A binder for this site on a bacterial Cu-Zn superoxide dismutase has to grip a surface made mostly of loops, where exposed backbone, small nonpolar groups and charges of both signs lie close together. The chemical problem is to give each patch a suitable partner from one face of a helix.

The target sequence is: MRLTALALSFGLIAAATAAHASIAQAATAELKGADGKTLGTATLTEAPHGVLLRIEAKGLTPGWHGLHFHEKGDCGTPDFKSAGAHVHTTTAVVHGLLNPAGNDNGDLPNLFATADGSATAELFSPLVSLNGAGGRPALLDADGSSIVVHASPDDYKTQPIGGAGARVACGVVK

The starting design, a 74-residue minibinder, is: HSLAQLEKLYEAIYSAYQVFLEDVQDAKVEAKAKLAKGKESKEDVEKELKEDIEEAKEEFLREKIKHVIKFLKQ

Here is the predicted structure of the unmutated complex.
Amino acid sequence: MRLTALALSFGLIAAATAAHASIAQAATAELKGADGKTLGTATLTEAPHGVLLRIEAKGLTPGWHGLHFHEKGDCGTPDFKSAGAHVHTTTAVVHGLLNPAGNDNGDLPNLFATADGSATAELFSPLVSLNGAGGRPALLDADGSSIVVHASPDDYKTQPIGGAGARVACGVVK
Amino acid sequence: HSLAQLEKLYEAIYSAYQVFLEDVQDAKVEAKAKLAKGKESKEDVEKELKEDIEEAKEEFLREKIKHVIKFLKQ
Repeated sequence: MRLTALALSFGLIAAATAAHASIAQAATAELKGADGKTLGTATLTEAPHGVLLRIEAKGLTPGWHGLHFHEKGDCGTPDFKSAGAHVHTTTAVVHGLLNPAGNDNGDLPNLFATADGSATAELFSPLVSLNGAGGRPALLDADGSSIVVHASPDDYKTQPIGGAGARVACGVVK
Repeated sequence: HSLAQLEKLYEAIYSAYQVFLEDVQDAKVEAKAKLAKGKESKEDVEKELKEDIEEAKEEFLREKIKHVIKFLKQ
């Protein structure tokens, strides 16, 4: 009786902690280049008012790279066009974090690659969610989503993607 | 066909059109860079740009037709 009661109590505590961990809501993306080889990872964490992103990548050309959430969890090589357009809630999207009319849910700040082609950043998007929190589009919906790294900087204003250029890396959010 | 099915078709065509606009801008940026480098003639760069835009139009048309056929099969 005493050993079985102690095991049940420990099991209940473990179950409660596991349930809280599952509520924390996190996702990852494995970033792949045009040849399908892994360049890095992104770790996404649900926040009260958006999504916190940590990205770690290698093999990028030095300098600033446009970075966006795309509406489909499909990173078909070599051009990643299967990822579709940016995450959006309307069919009247205006791109740009510095655009007064901007409403592009996929908008993110640029990613910087150092001279050796590596990039590490923590970024925040107030425009999306993992599972629909706050009425923001969910990155983990039925069609999924992806993170796309572009060849050139996003200028935060030019339509449709800030002049960020070709898609050079893509990772499915899961 | 329901309103929800029609809205899904419209959204799919809208998304394919955004990819087309991106492709056109990518081609224009590449053409401008080639002109700045001066390794190709202006005539060759302009021909390549026109071909790239036409290819992007054809790709958009194929995606649109694909989604219309999917809608009609529902």

All structures and binding effects described here are computed predictions, not laboratory measurements. Each mutant is built on and compared with the template, meaning the best design so far. Mutations always refer to the binder, whose first helix supplies most of the starting interface.

What does D26V do? It is predicted to boost binding. The aspartate rests against target G165, whereas valine reaches both G165 and A166, and binder Q25 gains packing against target P160 and G163. A small nonpolar side chain probably suits this glycine and alanine patch better than a carboxylate does. V26 joins the template.

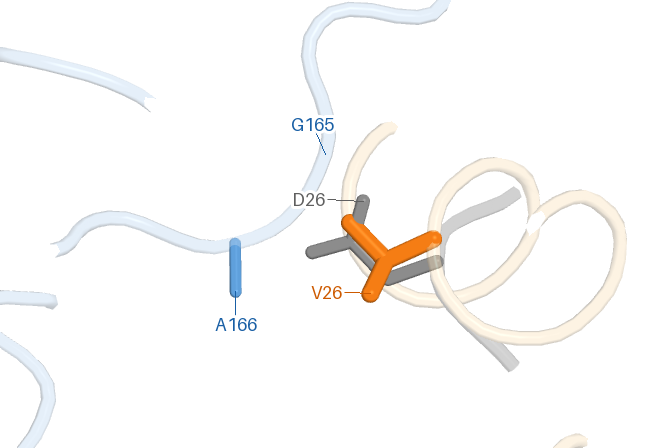
D26V beside target G165 and A166, with the old side chain gray, the new one orange and target residues blue. Dashes in these pictures mark polar contacts in a single prediction; some don't hold up in repeat predictions, and the text doesn't count them.

How does Q25L fare? Predicted binding diminishes sharply. Glutamine lies against target P160 and hydrogen-bonds to the backbone of Q159 and G163. With leucine, the binder has no reliable placement, so perhaps this exposed backbone prefers a polar neighbor.

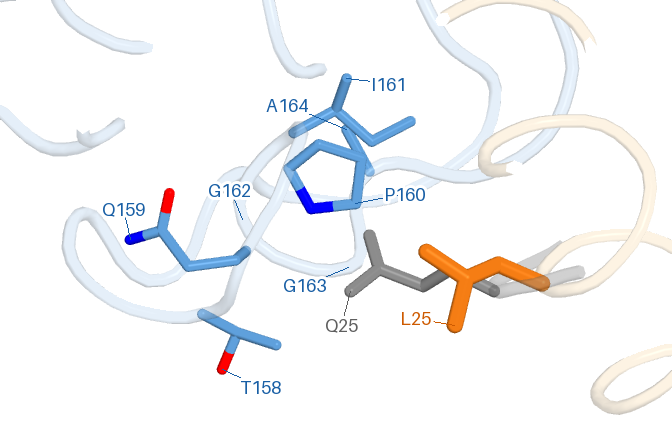
Q25L beside the target loop from T158 to A164.

What about Q25V? This too is predicted to diminish binding greatly. Valine only grazes target P160 and replaces none of glutamine's other contacts, again suggesting that a branched hydrocarbon fits poorly here. The template keeps Q25.

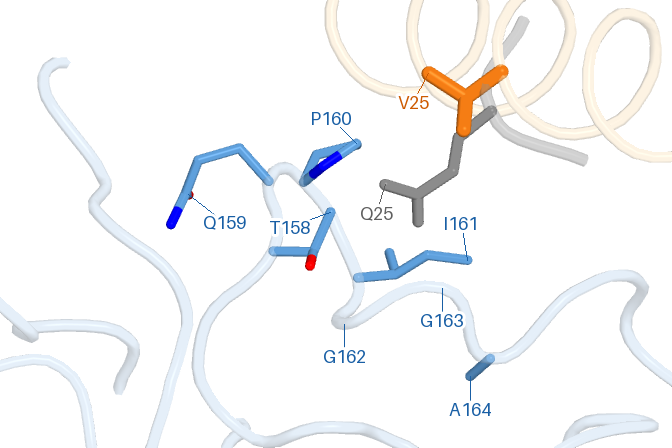
Q25V with the target loop that includes Q159, P160 and G163.

What follows from V19D? A large loss of binding is predicted. Valine sits against target K81 and G84, while the mutant cannot be placed with confidence. Aspartate might seem a partner for the lysine, but stripping water from its charge may cost too much at a packed position.

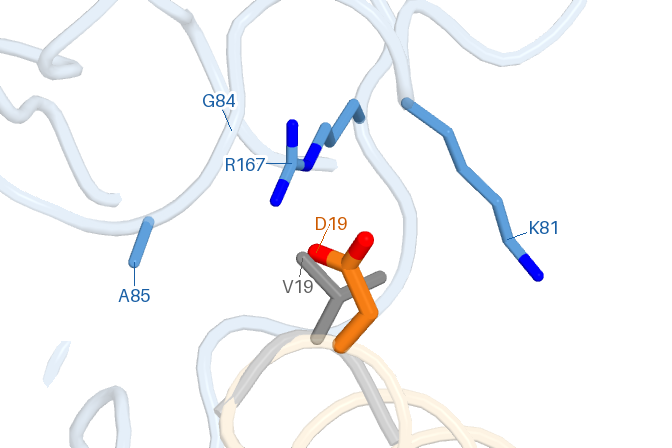
V19D near target K81, G84, A85 and R167.

How do E11S and V19S act together? The pair is expected to diminish binding severely. In the template, E11 only brushes target H88 and T91, and V19 packs against the target. The mutant gives no trustworthy arrangement to inspect. Lost valine packing is a plausible cause, but the two effects cannot be separated.

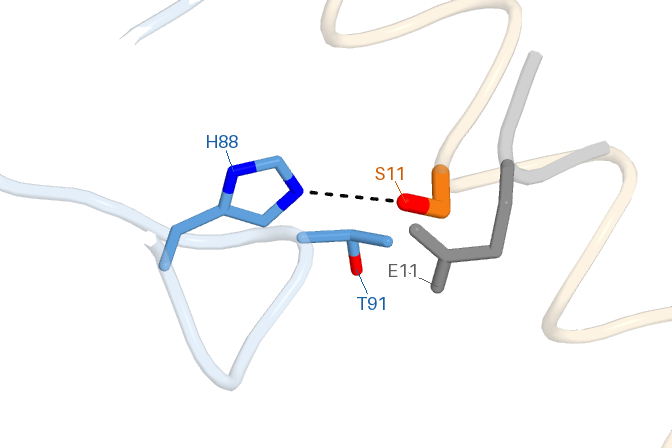
E11S near target H88 and T91.

What happens with E11F? The mutation boosts predicted binding and enters the template. Phenylalanine packs against target H88, which glutamate hardly touches. Binder S15 gains a hydrogen bond to H88, V19 trades target K81 for A85, and Q18 loses its packing on A85. The benefit could come from these adjustments or from removing a negative charge near target E71.

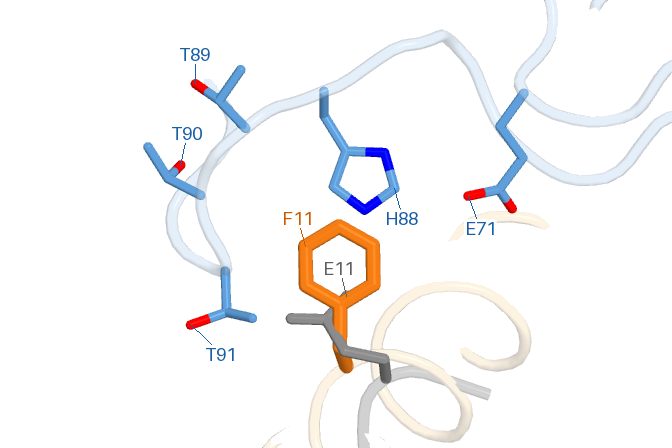
E11F beside target E71 and H88 through T91.

What is the effect of S15R? Modelled binding is greatly diminished. Serine hydrogen-bonds to target E71 and H88. Arginine forms a salt bridge with E71, and binder Y14 gains a bond to the backbone of target T91, but the link from position 15 to H88 disappears. A small side chain joining both partners seems worth more than the charge pair.

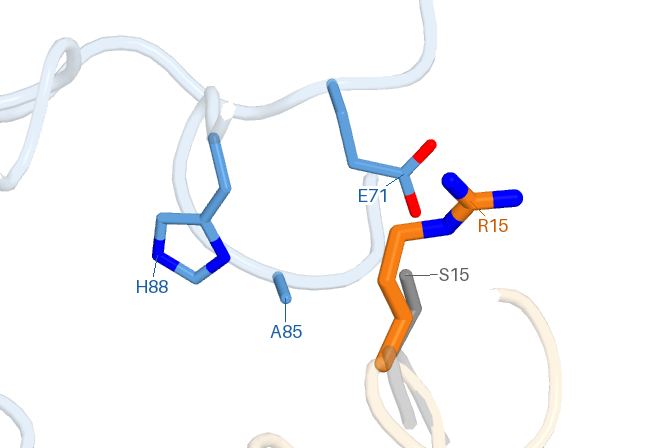
S15R with target E71, A85 and H88.

What comes of combining Q18L and Q25S? Together they are predicted to boost binding, and both are carried forward. Q18 only skims target A85 and P160, whereas leucine settles against A85, H88 and V93. S25 retains contact with target P160 without glutamine's backbone hydrogen bonds, so those bonds are dispensable in this setting. Added nonpolar packing may explain the gain, though neither mutation is tested alone.

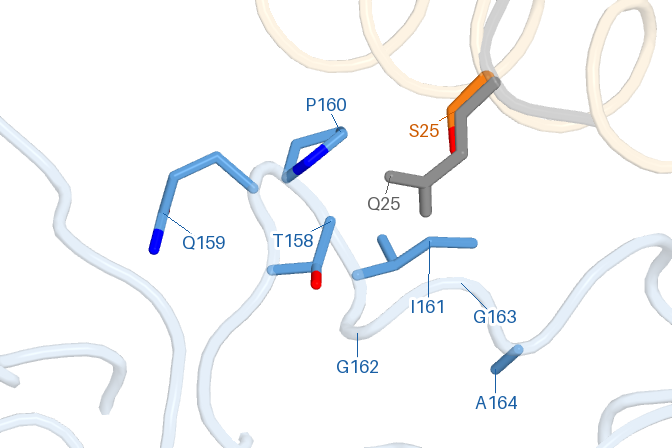
Q25S alongside target T158 through A164.

How does the design respond to E22R? Binding is predicted to diminish steeply. Glutamate lies against target I161 and forms a salt bridge with R167, and after the swap the binder's position is uncertain. The likely trouble is that two positive charges now face each other.

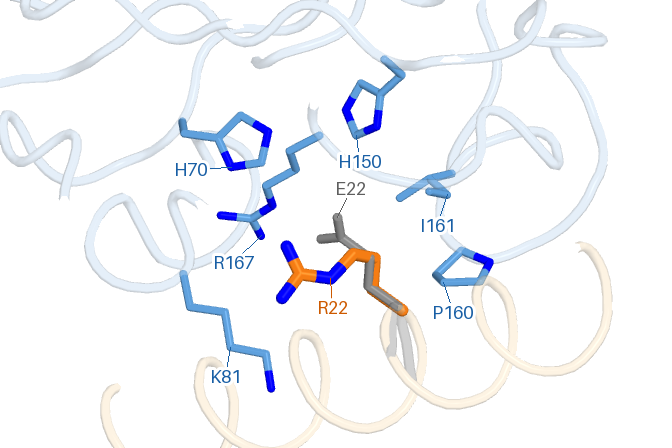
E22R, overlaid on the template's pose, near target K81, H150, I161 and R167.

And E30R? Predicted binding stays about level, so the template keeps E30. Glutamate just reaches target A166, and arginine finds no lasting partner, although binder F11 gains contact with target T91. Position 30 appears to lie at the rim of the interface.

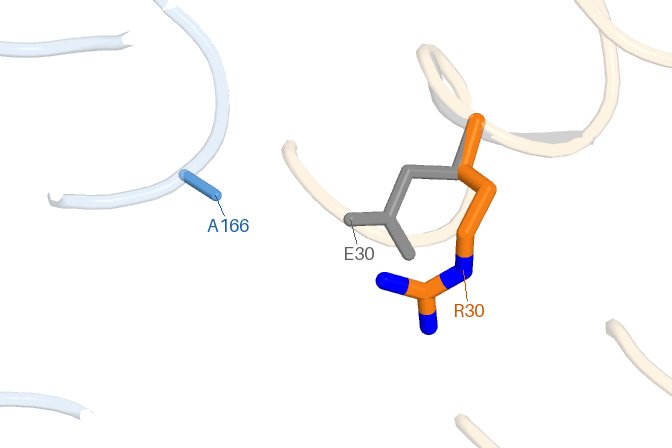
E30R near target A166.

Where does S15H lead? It strongly diminishes computed binding. Histidine packs against target E71 and hydrogen-bonds to it, but lacks serine's bond to H88. Binder Y14 also loses its packing on target H88, and L18 on target V93. As with arginine, extra bulk probably disturbs a close fit.

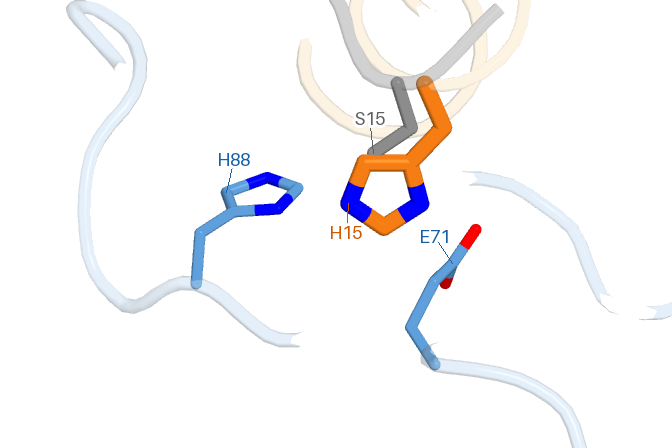
S15H with target E71 and H88.

What does E30F bring? Little change in binding is expected, and the mutation is not kept. Like glutamate, the ring makes only glancing contact with target A166, consistent with a peripheral position.

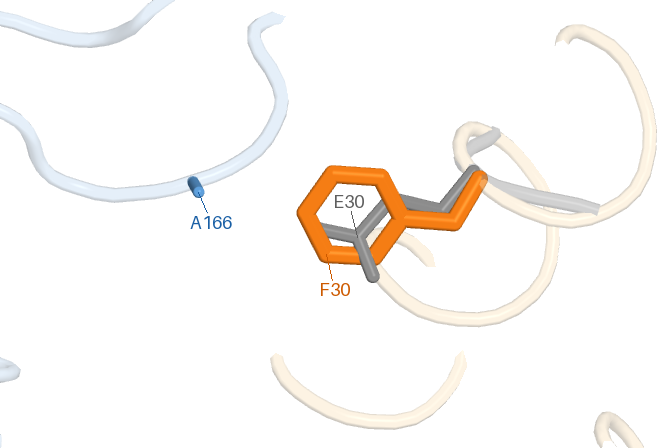
E30F beside target A166.

How does F11Q compare with the template? The two are about equal in predicted binding, and F11 stays. Phenylalanine packs against target H88 and T89, whereas glutamine merely brushes T91. Since giving up the ring costs so little, the earlier gain from E11F may owe more to removing the charge than to aromatic packing.

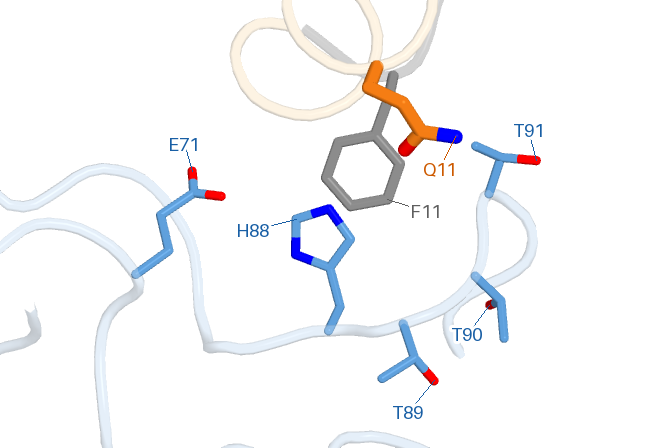
F11Q near target E71 and H88 through T91.

What results from E22W with S25L? This mutant is predicted to diminish binding heavily. E22 pairs with target R167 and S25 rests on target P160, but no dependable pose emerges for their replacements. Either mutation could be responsible, since removing the glutamate and putting leucine at 25 each accompany a large predicted loss in earlier mutants.

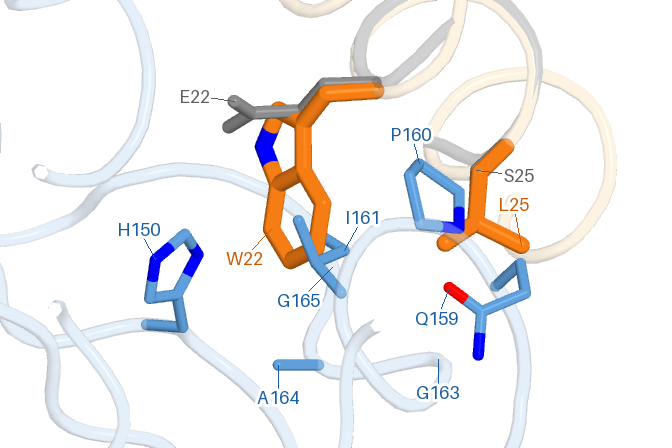
E22W and S25L, overlaid on the template's pose, near target H150, P160, I161 and G163.

What does Y14R change? It diminishes predicted binding by a wide margin. Tyrosine packs against target H88, T91 and V93 and hydrogen-bonds to the V93 backbone. Arginine still touches T91 and bonds to H88 and the backbone of T90 and T91. However, binder F11 loses its packing on target H88 and T89, and S15 loses its bond to H88. The new hydrogen bonds apparently cannot replace a ring that supports its neighbors.

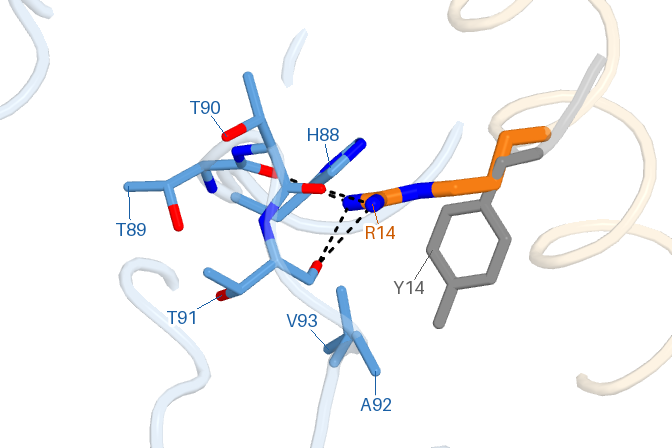
Y14R against the target loop from H88 to V93.

The best design overall carries E11F, Q18L, Q25S and D26V, which together are predicted to boost binding greatly over the start, with a confidently modelled interface. Its sequence is: HSLAQLEKLYFAIYSAYLVFLEDVSVAKVEAKAKLAKGKESKEDVEKELKEDIEEAKEEFLREKIKHVIKFLKQ

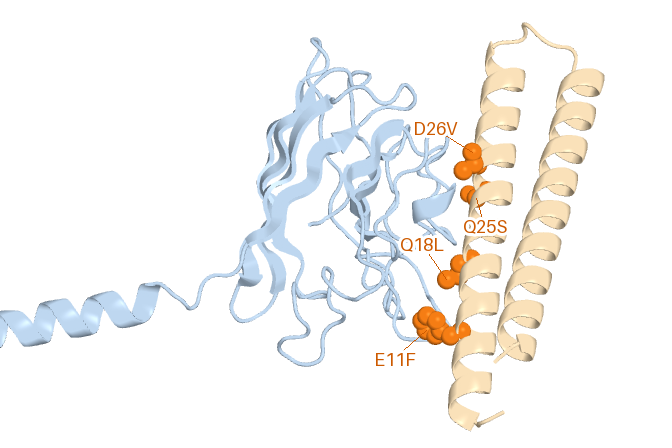
The final complex, with the target pale blue, the binder pale orange and side chains that differ from the start as orange spheres.

The predictions favor a helix whose chemistry changes along its length. Around target H88 and V93, they favor tyrosine at binder position 14 and a small polar serine at 15 that links target E71 and H88. Leucine at 18 adds packing there, though it is tested only alongside S25. Position 11 does best uncharged, with phenylalanine and glutamine about equal.

Farther along, they favor valine at 19 and 26 against the target's glycine and alanine patches, glutamate at 22 facing target R167, and a polar residue at 25 beside target P160. Binder Y10, L21 and D23 meet target T91, P160 and K81 respectively but are never varied, while position 30 tolerates both replacements tried. The changes to avoid, by these predictions, are arginine at 14, bulk at 15, aspartate and possibly serine at 19, loss of the negative charge at 22, and leucine or valine at 25.